Side-chain choices for a nanobody against ribosomal RNA large subunit methyltransferase E

A surface that mixes charged and nonpolar groups poses a chemical problem: covering the nonpolar ones is favorable, but stripping water from the charges is costly unless they gain new partners. The site considered here, on ribosomal RNA large subunit methyltransferase E from an Alphaproteobacteria bacterium, is such a mixture, spread over helices and loops. Nothing has been assayed, and all structures and effects on binding are a model's predictions.

Target sequence: MRNEKTRVKTAKGRKLSSTLWLKRQLNDPYVQRAKAEGFRSRAAYKLLEIDEKFKLLKAGAAVVDLGAAPGGWTQVAAQKQCRVVALDVLAMPPVPGASLVQMDFADDAAPQAIKAALGGKADVVLSDMAPNTIGHAATDHLRIMALVELAFAFACDVLEEGGSFAAKTWQGGAEAGVLAEIKRRFRSVRHVKPKASRADSAEMYIVAQGFRAGEA

Starting nanobody: QVQLVETGGGSVQAGDSLTLSCAASERTDKIFMLGWYRQVPGKEREPVAALRRYLKSRNYADSVEGRFTISRDNAKNTMYLRMSSLKPEDTAVYYCAALELEGYYNFEMYWGQGTQVTVSS

Predicted structure:
């Protein structure tokens, strides 16, 4: 029997089988896929989707991955041949092609440590940081927005002119004050919810491009 | 751990002004967020105003915008809430608050003991 794309109609039992097979894969699709493809977490597919849309990760780009552990985003950037520095307070296994810095990025020394590891300024700053949540939605929103603000402040310190910033935020978008500051410092600001995000999650991502190194 | 001490509470008439002060044990320009909250007995604390270390704008609750002004004096490590055109609905215990990063990407909120503001009709 030829495996044929056109035989979908002739394989109605096979269409049903294929549909059941797809539903089984979808029960835990990104976790299973991450295992099969060697990624440390399903979070890798969020960044792959963001990069497909926004083209952040070009070969040779200097990329900072804030809150990188366990390293899924670090793996993506390294596979795209970026010069990656991953920073986290938590230890994580080595990623071939990336430099790992174990440090709290809120430490006043962190921007200098990152620049030293990169040998200069960054082209892209990435943050998939999430707070330690306890299931109180209003409190979780406040903590997520605080991490976005801190990551944004870090990005402003290390980004090269024209650089990009992408960070996890809340489904309602960035708080108006934070968003206004991001729009002041970047030429373009977009929001996206990756397909790899869980449907019941309030997470969303902000993608800011065209950094203005001088204060506008 | 930052310690916060409020002063300046008291009883006033509707339409009056009152200024609250919050002395901080740490530099106020290094604290991630400084703010004022208030609580009416039997209700949850609600935010009133905030200063954010990395943002130029100040945040205000809709019910106080245009009437209250948050500010700070970093030389004195003191935050202020200037409350004008006070209404009986502003009667509450007012708390100074600070939000700080405590490692592992965990923000913690620290509170003062509170100061009573009472606005008579």
């Amino acid at each position: 029997m030829r495996n044929e794309k056109t035989r979908v109609k002739t394989a109605k039992g096979r269409k049903l089988s294929s549909t059941l097979w797809l539903k089984r894969q979808l029960n835990d699709p990104y976790v299973q896929r991450a295992k099969a493809e060697g990624f440390r977490s399903r979070a890798a597919y969020k960044l792959l989707e963001i990069d497909e849309k926004f083209k952040l990760l070009k070969a040779g780009a200097a990329v900072v991955d804030l809150g990188a552990a366990p390293g899924g985003w670090t793996q993506v950037a390294a596979q795209k041949q970026c010069r990656v520095v991953a920073l986290d307070v938590l230890a994580m296994p080595p990623v071939p092609g990336a430099s790992l810095v174990q440090m709290d990025f809120a430490d006043d020394a962190a921007p200098q440590a990152i620049k030293a590891a990169l040998g200069g300024k960054a082209d892209v700053v990435l943050s998939d940081m999430a707070p330690n949540t306890i299931g109180h939605a209003a409190t979780d929103h406040l903590r997520i927005m605080a991490l976005v603000e801190l990551a944004f402040a870090f990005a402003c310190d290390v980004l090269e002119e024209g650089g990009s910033f992408a960070a996890k935020t809340w489904q309602g978008g960035a708080e108006a004050g934070v968003l206004a500051e991001i729009k002041r410092r970047f030429r373009s600001v977009r929001h996206v919810k990756p397909k790899a995000s869980r449907a019941d999650s309030a997470e969303m991502y902000i993608v800011a491009q065209g950094f203005r190194a001088g204060e506008a | 751990q930052v310690q916060l001490v409020e002063t300046g509470g008291g009883s006033v008439q509707a339409g009056d002004s009152l200024t609250l002060s919050c002395a901080a044990s740490e530099r106020t320009d290094k604290i991630f967020m400084l703010g004022w909250y208030r609580q009416v007995p039997g209700k949850e604390r609600e935010p009133v105003a905030a200063l954010r270390r990395y943002l130029k704008s100040r945040n205000y609750a809709d019910s106080v915008e245009g009437r209250f002004t948050i500010s700070r004096d970093n030389a004195k490590n003191t935050m202020y809430l200037r409350m004008s055109s006070l209404k009986p609905e502003d009667t509450a215990v007012y708390y100074c608050a600070a939000l700080e990063l405590e490692g592992y990407y965990n923000f913690e909120m620290y509170w003062g003991q509170g100061t009573q503001v009472t606005v008579s009709s």

Numbering is sequential along each chain and follows no antibody scheme. Edits are always to the binder, and each design is compared with the best so far, called the reference, which is initially the starting nanobody.

The first design combines G103Y and F107V in CDR3. G103 grazes target D104, while F107 lies against target A146, L147 and L150 and makes a backbone hydrogen bond to R143. If the binder is given these edits, it is predicted to bind worse. No reliable pose emerges. Valine may cover too little of the helix, or tyrosine may not fit in glycine's place.

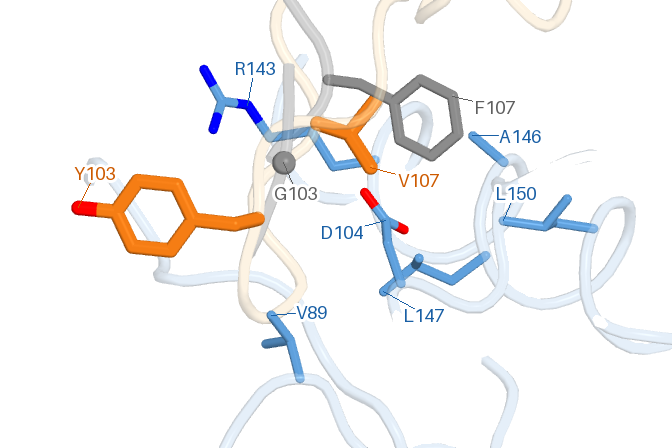
F107V and G103Y near target D104, R143, A146, L147 and L150, with old side chains gray, new ones orange and target residues blue. Only one of the repeated predictions is pictured each time, with dashes for its possible hydrogen bonds; a bond that most other predictions lack is treated as absent in the text.

The next design pairs F32Q in CDR1 with L55I in CDR2. F32 rests on target A146, E149 and L150, and L55 on E149, V178 and E181. This variant is predicted to bind far better and becomes the reference. Q32 hydrogen-bonds to target E149 and the A146 backbone, while I55 keeps leucine's neighbors and adds G177. An amide plausibly suits the carboxylate better than a nonpolar ring does, although either edit could be responsible.

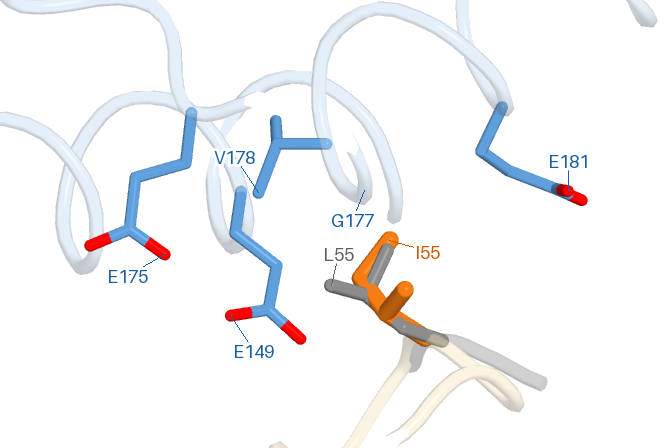
L55I beside target E149, G177, V178 and E181.

In CDR3, Y104W and N106E alter a tyrosine that contacts target D88, V89 and L90 and an asparagine hydrogen-bonded to R143. Think of the pair as a predicted downgrade to binding. W104 retains only V89, and E106 trades R143 for contact with P131 and hydrogen bonds to N132. Those gains apparently fail to cover the losses.

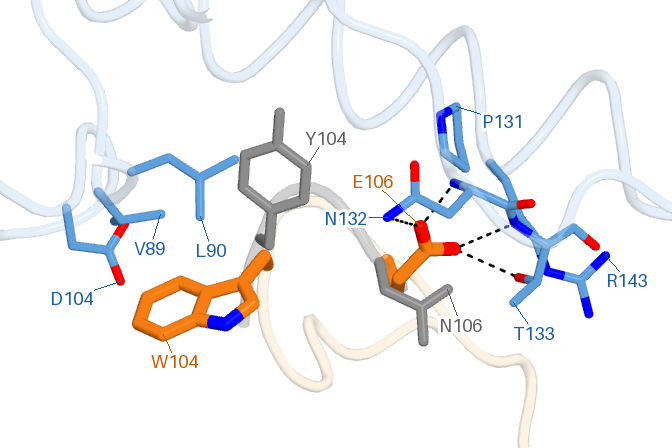
Y104W and N106E with target V89, L90, P131, N132 and R143.

R52H replaces a CDR2 arginine that forms salt bridges with target E149 and E175. Following this edit, predicted binding is reduced. H52 still touches both glutamates and hydrogen-bonds to E149, but neither salt bridge survives. A short, mostly neutral ring is probably a poor substitute for a long cation between two acids.

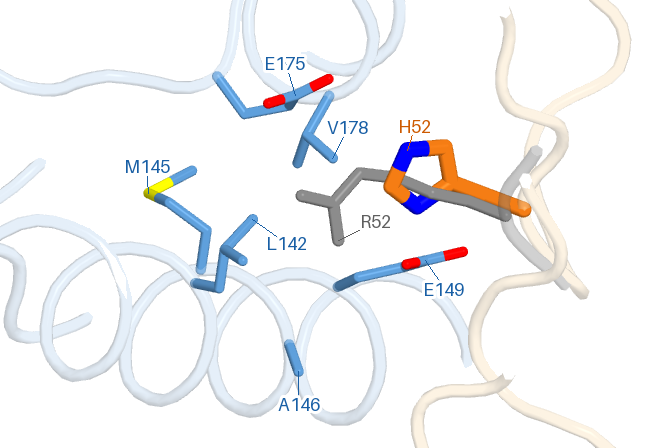
R52H beside target E149, E175 and V178.

Y54M and Y104T remove two binder tyrosines. Y54, in CDR2, lies along target E149, L150 and A153 with a backbone hydrogen bond to E149, and Y104 meets D88, V89 and L90. With these edits, the binder is expected to bind far worse. The model cannot place it with confidence, so lost ring packing at either position is only a possible cause.

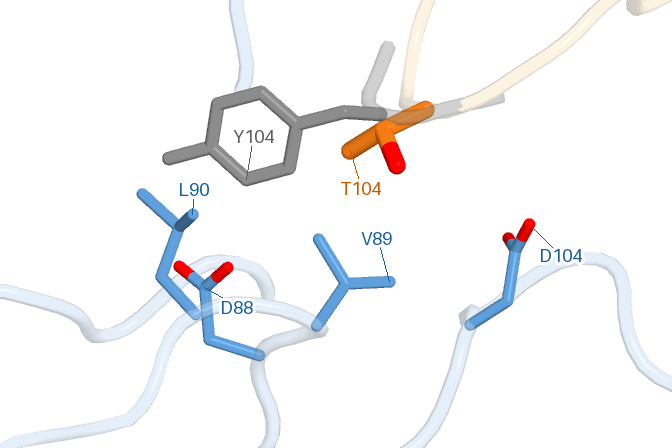
Y104T near target D88, V89, L90 and D104.

M33F, R53N and Y104I span all three CDRs. M33 only brushes target L142, R53 is marginally near D108 and E149, and Y104 sits against D88, V89 and L90. The variant is expected to bind far worse, and it has no dependable pose. Losing Y104 is a recurring suspect, but the other edits may contribute.

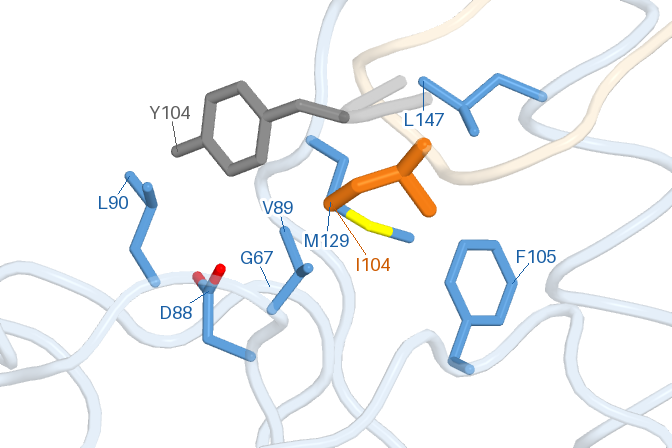
Y104I, laid onto the earlier design's pose, near target D88, V89 and L90.

Y54V, made alone, shortens the residue lying along target E149, L150 and A153. The edit is a predicted downgrade to binding. V54 still reaches E149 and A153, but the L150 contact and the backbone hydrogen bond disappear. With these neighboring residues, valine seems to cover too little of the helix.

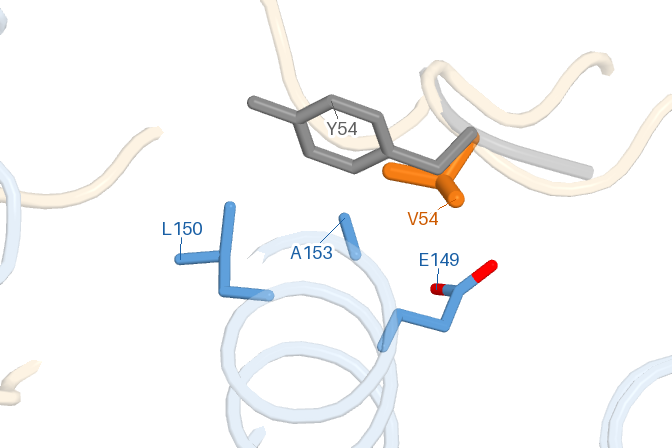
Y54V against target E149, L150 and A153.

N59Y changes a CDR2 residue that hardly meets target E175, and Y104K replaces the ring beside D88, V89 and L90. Following these edits, computed binding is reduced. Y59 settles against E175, and K104 forms a salt bridge with D88 while keeping V89 and L90. However, binder K30 loses its salt bridge to target D108, and binder Q32 and Y105 lose contact with A146 and L147, respectively. The local gains may come at the expense of the wider fit.

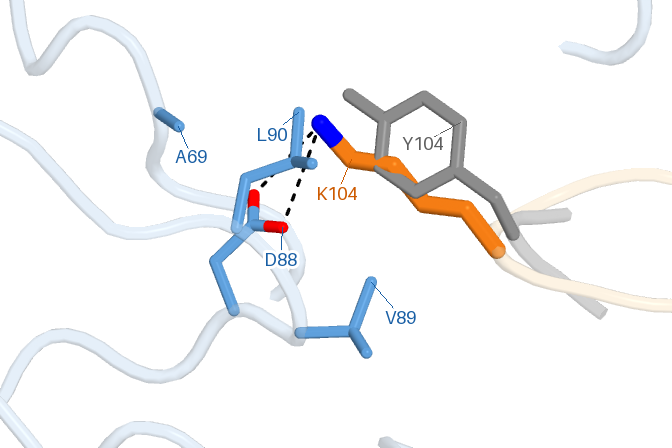
Y104K beside target D88, V89 and L90.

R52I and F107D replace the arginine bridging target E149 and E175 and the phenylalanine covering R143, A146 and L147. Given both, the binder is predicted to bind far worse. No trustworthy pose is found. Either edit could be harmful, since one removes the acids' countercharge and the other brings a charge to a largely nonpolar patch.

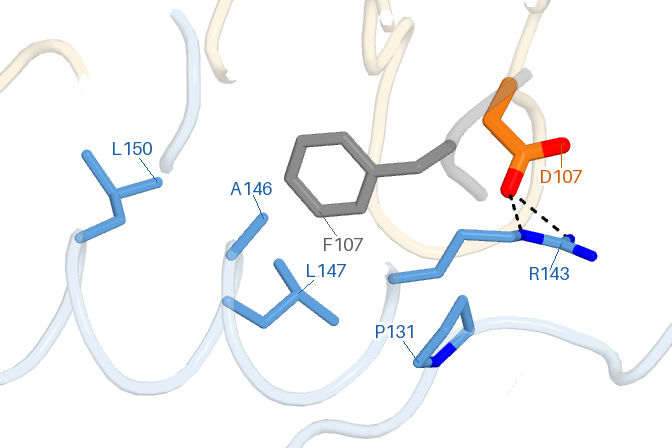
F107D near target R143, A146, L147 and L150.

K30R exchanges one cation for another in CDR1, where the lysine pairs with target D108. The K30R variant is predicted to bind worse. R30 finds no lasting partner, and binder Q32 gains target L150 but loses its hydrogen bond to E149. The charge is unchanged, so arginine's shape may be disturbing the loop.

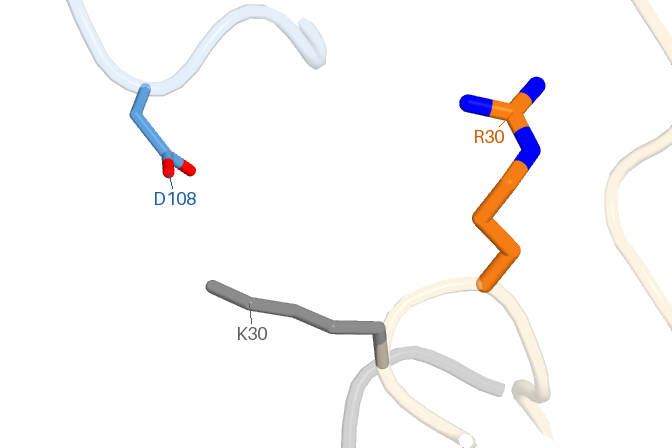
K30R and target D108.

Y105Q and M109L both fall in CDR3. Binder Y105 contacts target G67, F105, M129 and L147, whereas M109 scarcely reaches L142. Think of the pair as a predicted upgrade, making this design the reference. Q105 keeps M129 and L147 and hydrogen-bonds to the A130 backbone, while L109 remains peripheral. Elsewhere, binder R53 pairs with target D108, L99 meets L142, and N106 bonds to the N132 backbone. A slimmer residue at 105 may let the loop settle, though its effect is not isolated.

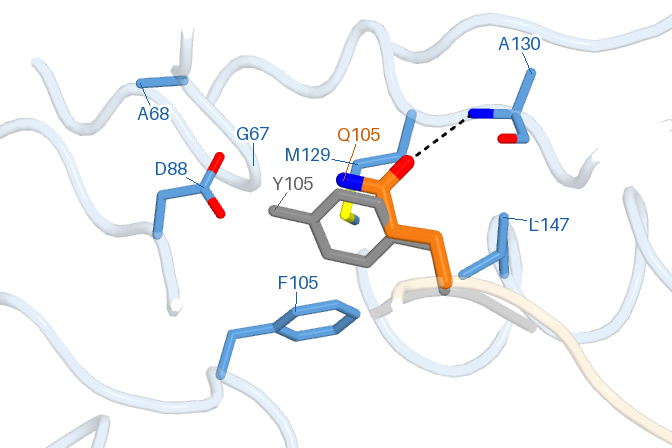
Y105Q among target G67, F105, M129, A130 and L147.

Q105I then replaces the glutamine that touches target M129 and L147 and bonds to A130. Following this edit, predicted binding is enhanced, and the design becomes the reference. I105 touches only L147. Binder Q32 regains its bond to the target A146 backbone, M33 meets L142 and Y104 meets D104, but the salt bridges to D108 and a hydrogen bond from Y104 to D88 are lost. These contacts do not clearly explain the gain; a compact nonpolar side chain may simply suit this spot.

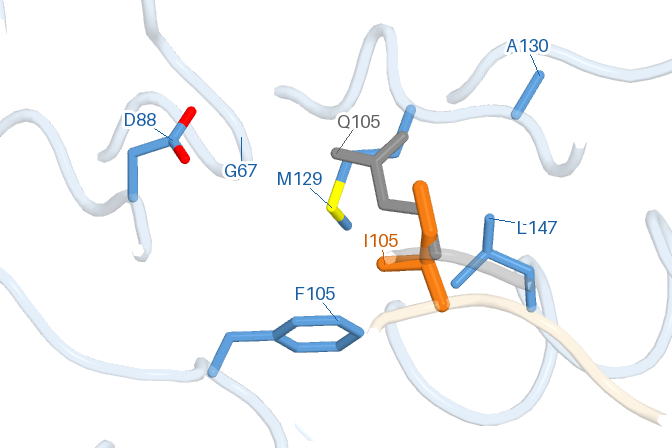
Q105I near target M129, A130 and L147.

R53N and L99F alter a CDR2 residue with a backbone hydrogen bond to target E149 and a CDR3 leucine resting on L142. If the binder takes both, it is expected to bind far worse. Its pose becomes uncertain. Phenylalanine might crowd the helix, but R53N has now appeared in two designs that fare poorly and is equally suspect.

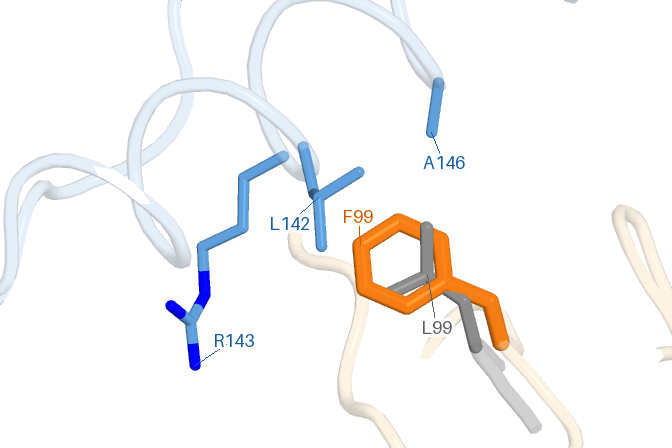
L99F near target L142, R143 and A146.

R52F is paired with N106S. R52 contacts target E149 and V178 and forms a salt bridge with E175, while N106 hydrogen-bonds to R143. The variant is predicted to bind far worse. The pose shifts, with F52 lying against L142, M145, A146, E149 and V178, and S106 holding no stable contact. Broader nonpolar contact apparently cannot make up for the lost polar interactions.

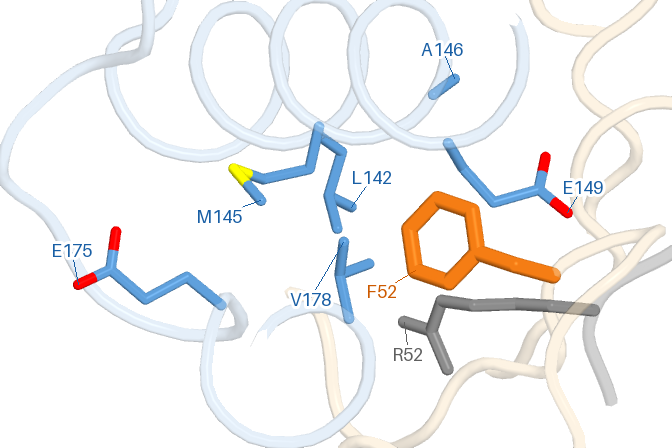
R52F among target L142, M145, A146, E149, E175 and V178.

M33V, Y54V and L101R change one residue in each CDR. M33 touches target L142, Y54 lines E149, L150 and A153, and L101 skims A106 and L150. Think of the combination as a predicted upgrade, and as the new reference. R101 forms a salt bridge with target D104 and leans on L150, V54 contacts E149 and L150, and V33 is barely engaged. Binder Q32 also reaches L150, and I55 gains a backbone hydrogen bond to E149. The salt bridge is an attractive explanation, but the three edits share the credit.

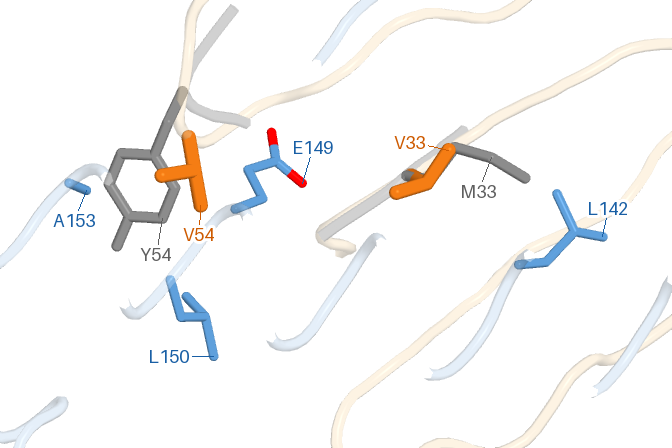
Y54V and M33V with target L142, E149, L150 and A153.

V54Y restores tyrosine where valine touches target E149 and L150. Following this reversion, predicted binding is reduced. Y54 recovers A153 and its backbone hydrogen bond to E149, but binder Q32 and F107 lose L150, and L99 loses A146. The preference at 54 has thus reversed since Y54V was made alone. Probably the ring is useful in the earlier setting but now hinders its neighbors' approach to the helix.

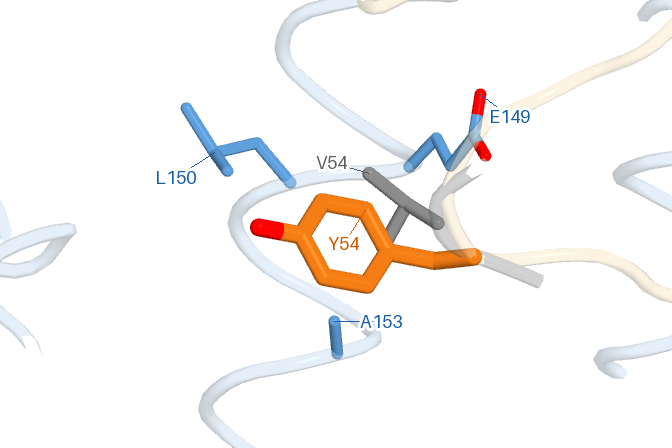
V54Y against target E149, L150 and A153.

I55N and L99I alter two aliphatic residues. I55 contacts target E149, F152, V178 and E181 and makes a backbone hydrogen bond to E149, while L99 lies on L142, R143 and A146. With these edits, the binder is predicted to bind far worse. No convincing pose results. Asparagine may be too polar for F152 and V178, or isoleucine's branching may fit poorly at 99.

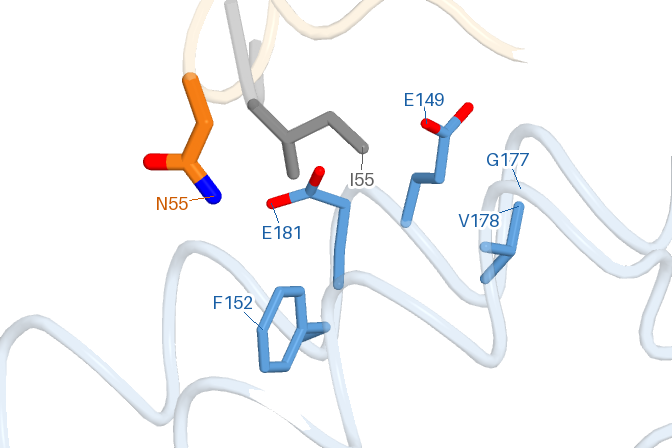
I55N near target E149, F152, V178 and E181.

The best design overall is therefore the reference established by M33V, Y54V and L101R, which also carries F32Q, L55I, Y105I and M109L. Its interface is modelled with confidence, and it is predicted to bind far better than the starting nanobody.

Final nanobody: QVQLVETGGGSVQAGDSLTLSCAASERTDKIQVLGWYRQVPGKEREPVAALRRVIKSRNYADSVEGRFTISRDNAKNTMYLRMSSLKPEDTAVYYCAALEREGYINFELYWGQGTQVTVSS

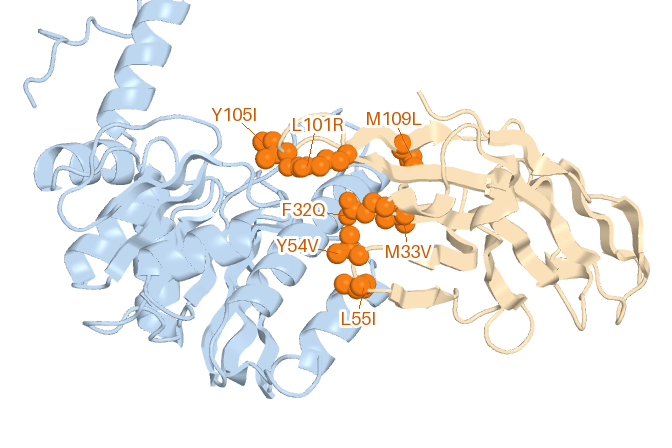
The whole final complex, with the target pale blue, the binder pale orange and side chains that differ from the start as orange spheres.

The predictions favor a binder that supplies polar partners to the target's acids and nonpolar cover around them. Target E149 is central, hydrogen-bonded by binder Q32 and paired with R52, which also reaches E175. Binder R101 pairs with target D104, and N106 bonds to the N132 backbone. For nonpolar cover, the favored residues are L99 and F107 on the helix from target L142 to L150, I55 against F152 and V178, a compact I105 near M129 and L147, and Y104 beside V89. Position 54 depends on its surroundings, with valine preferred in the final setting.

The predictions discourage removing the charge at binder 52, replacing Y104 or F107, and exchanging K30 for arginine, although the evidence for 104 and 107 comes only from combined edits. They also caution against judging a residue by its own contacts, since a new salt bridge or broader packing can accompany a poorer predicted fit overall.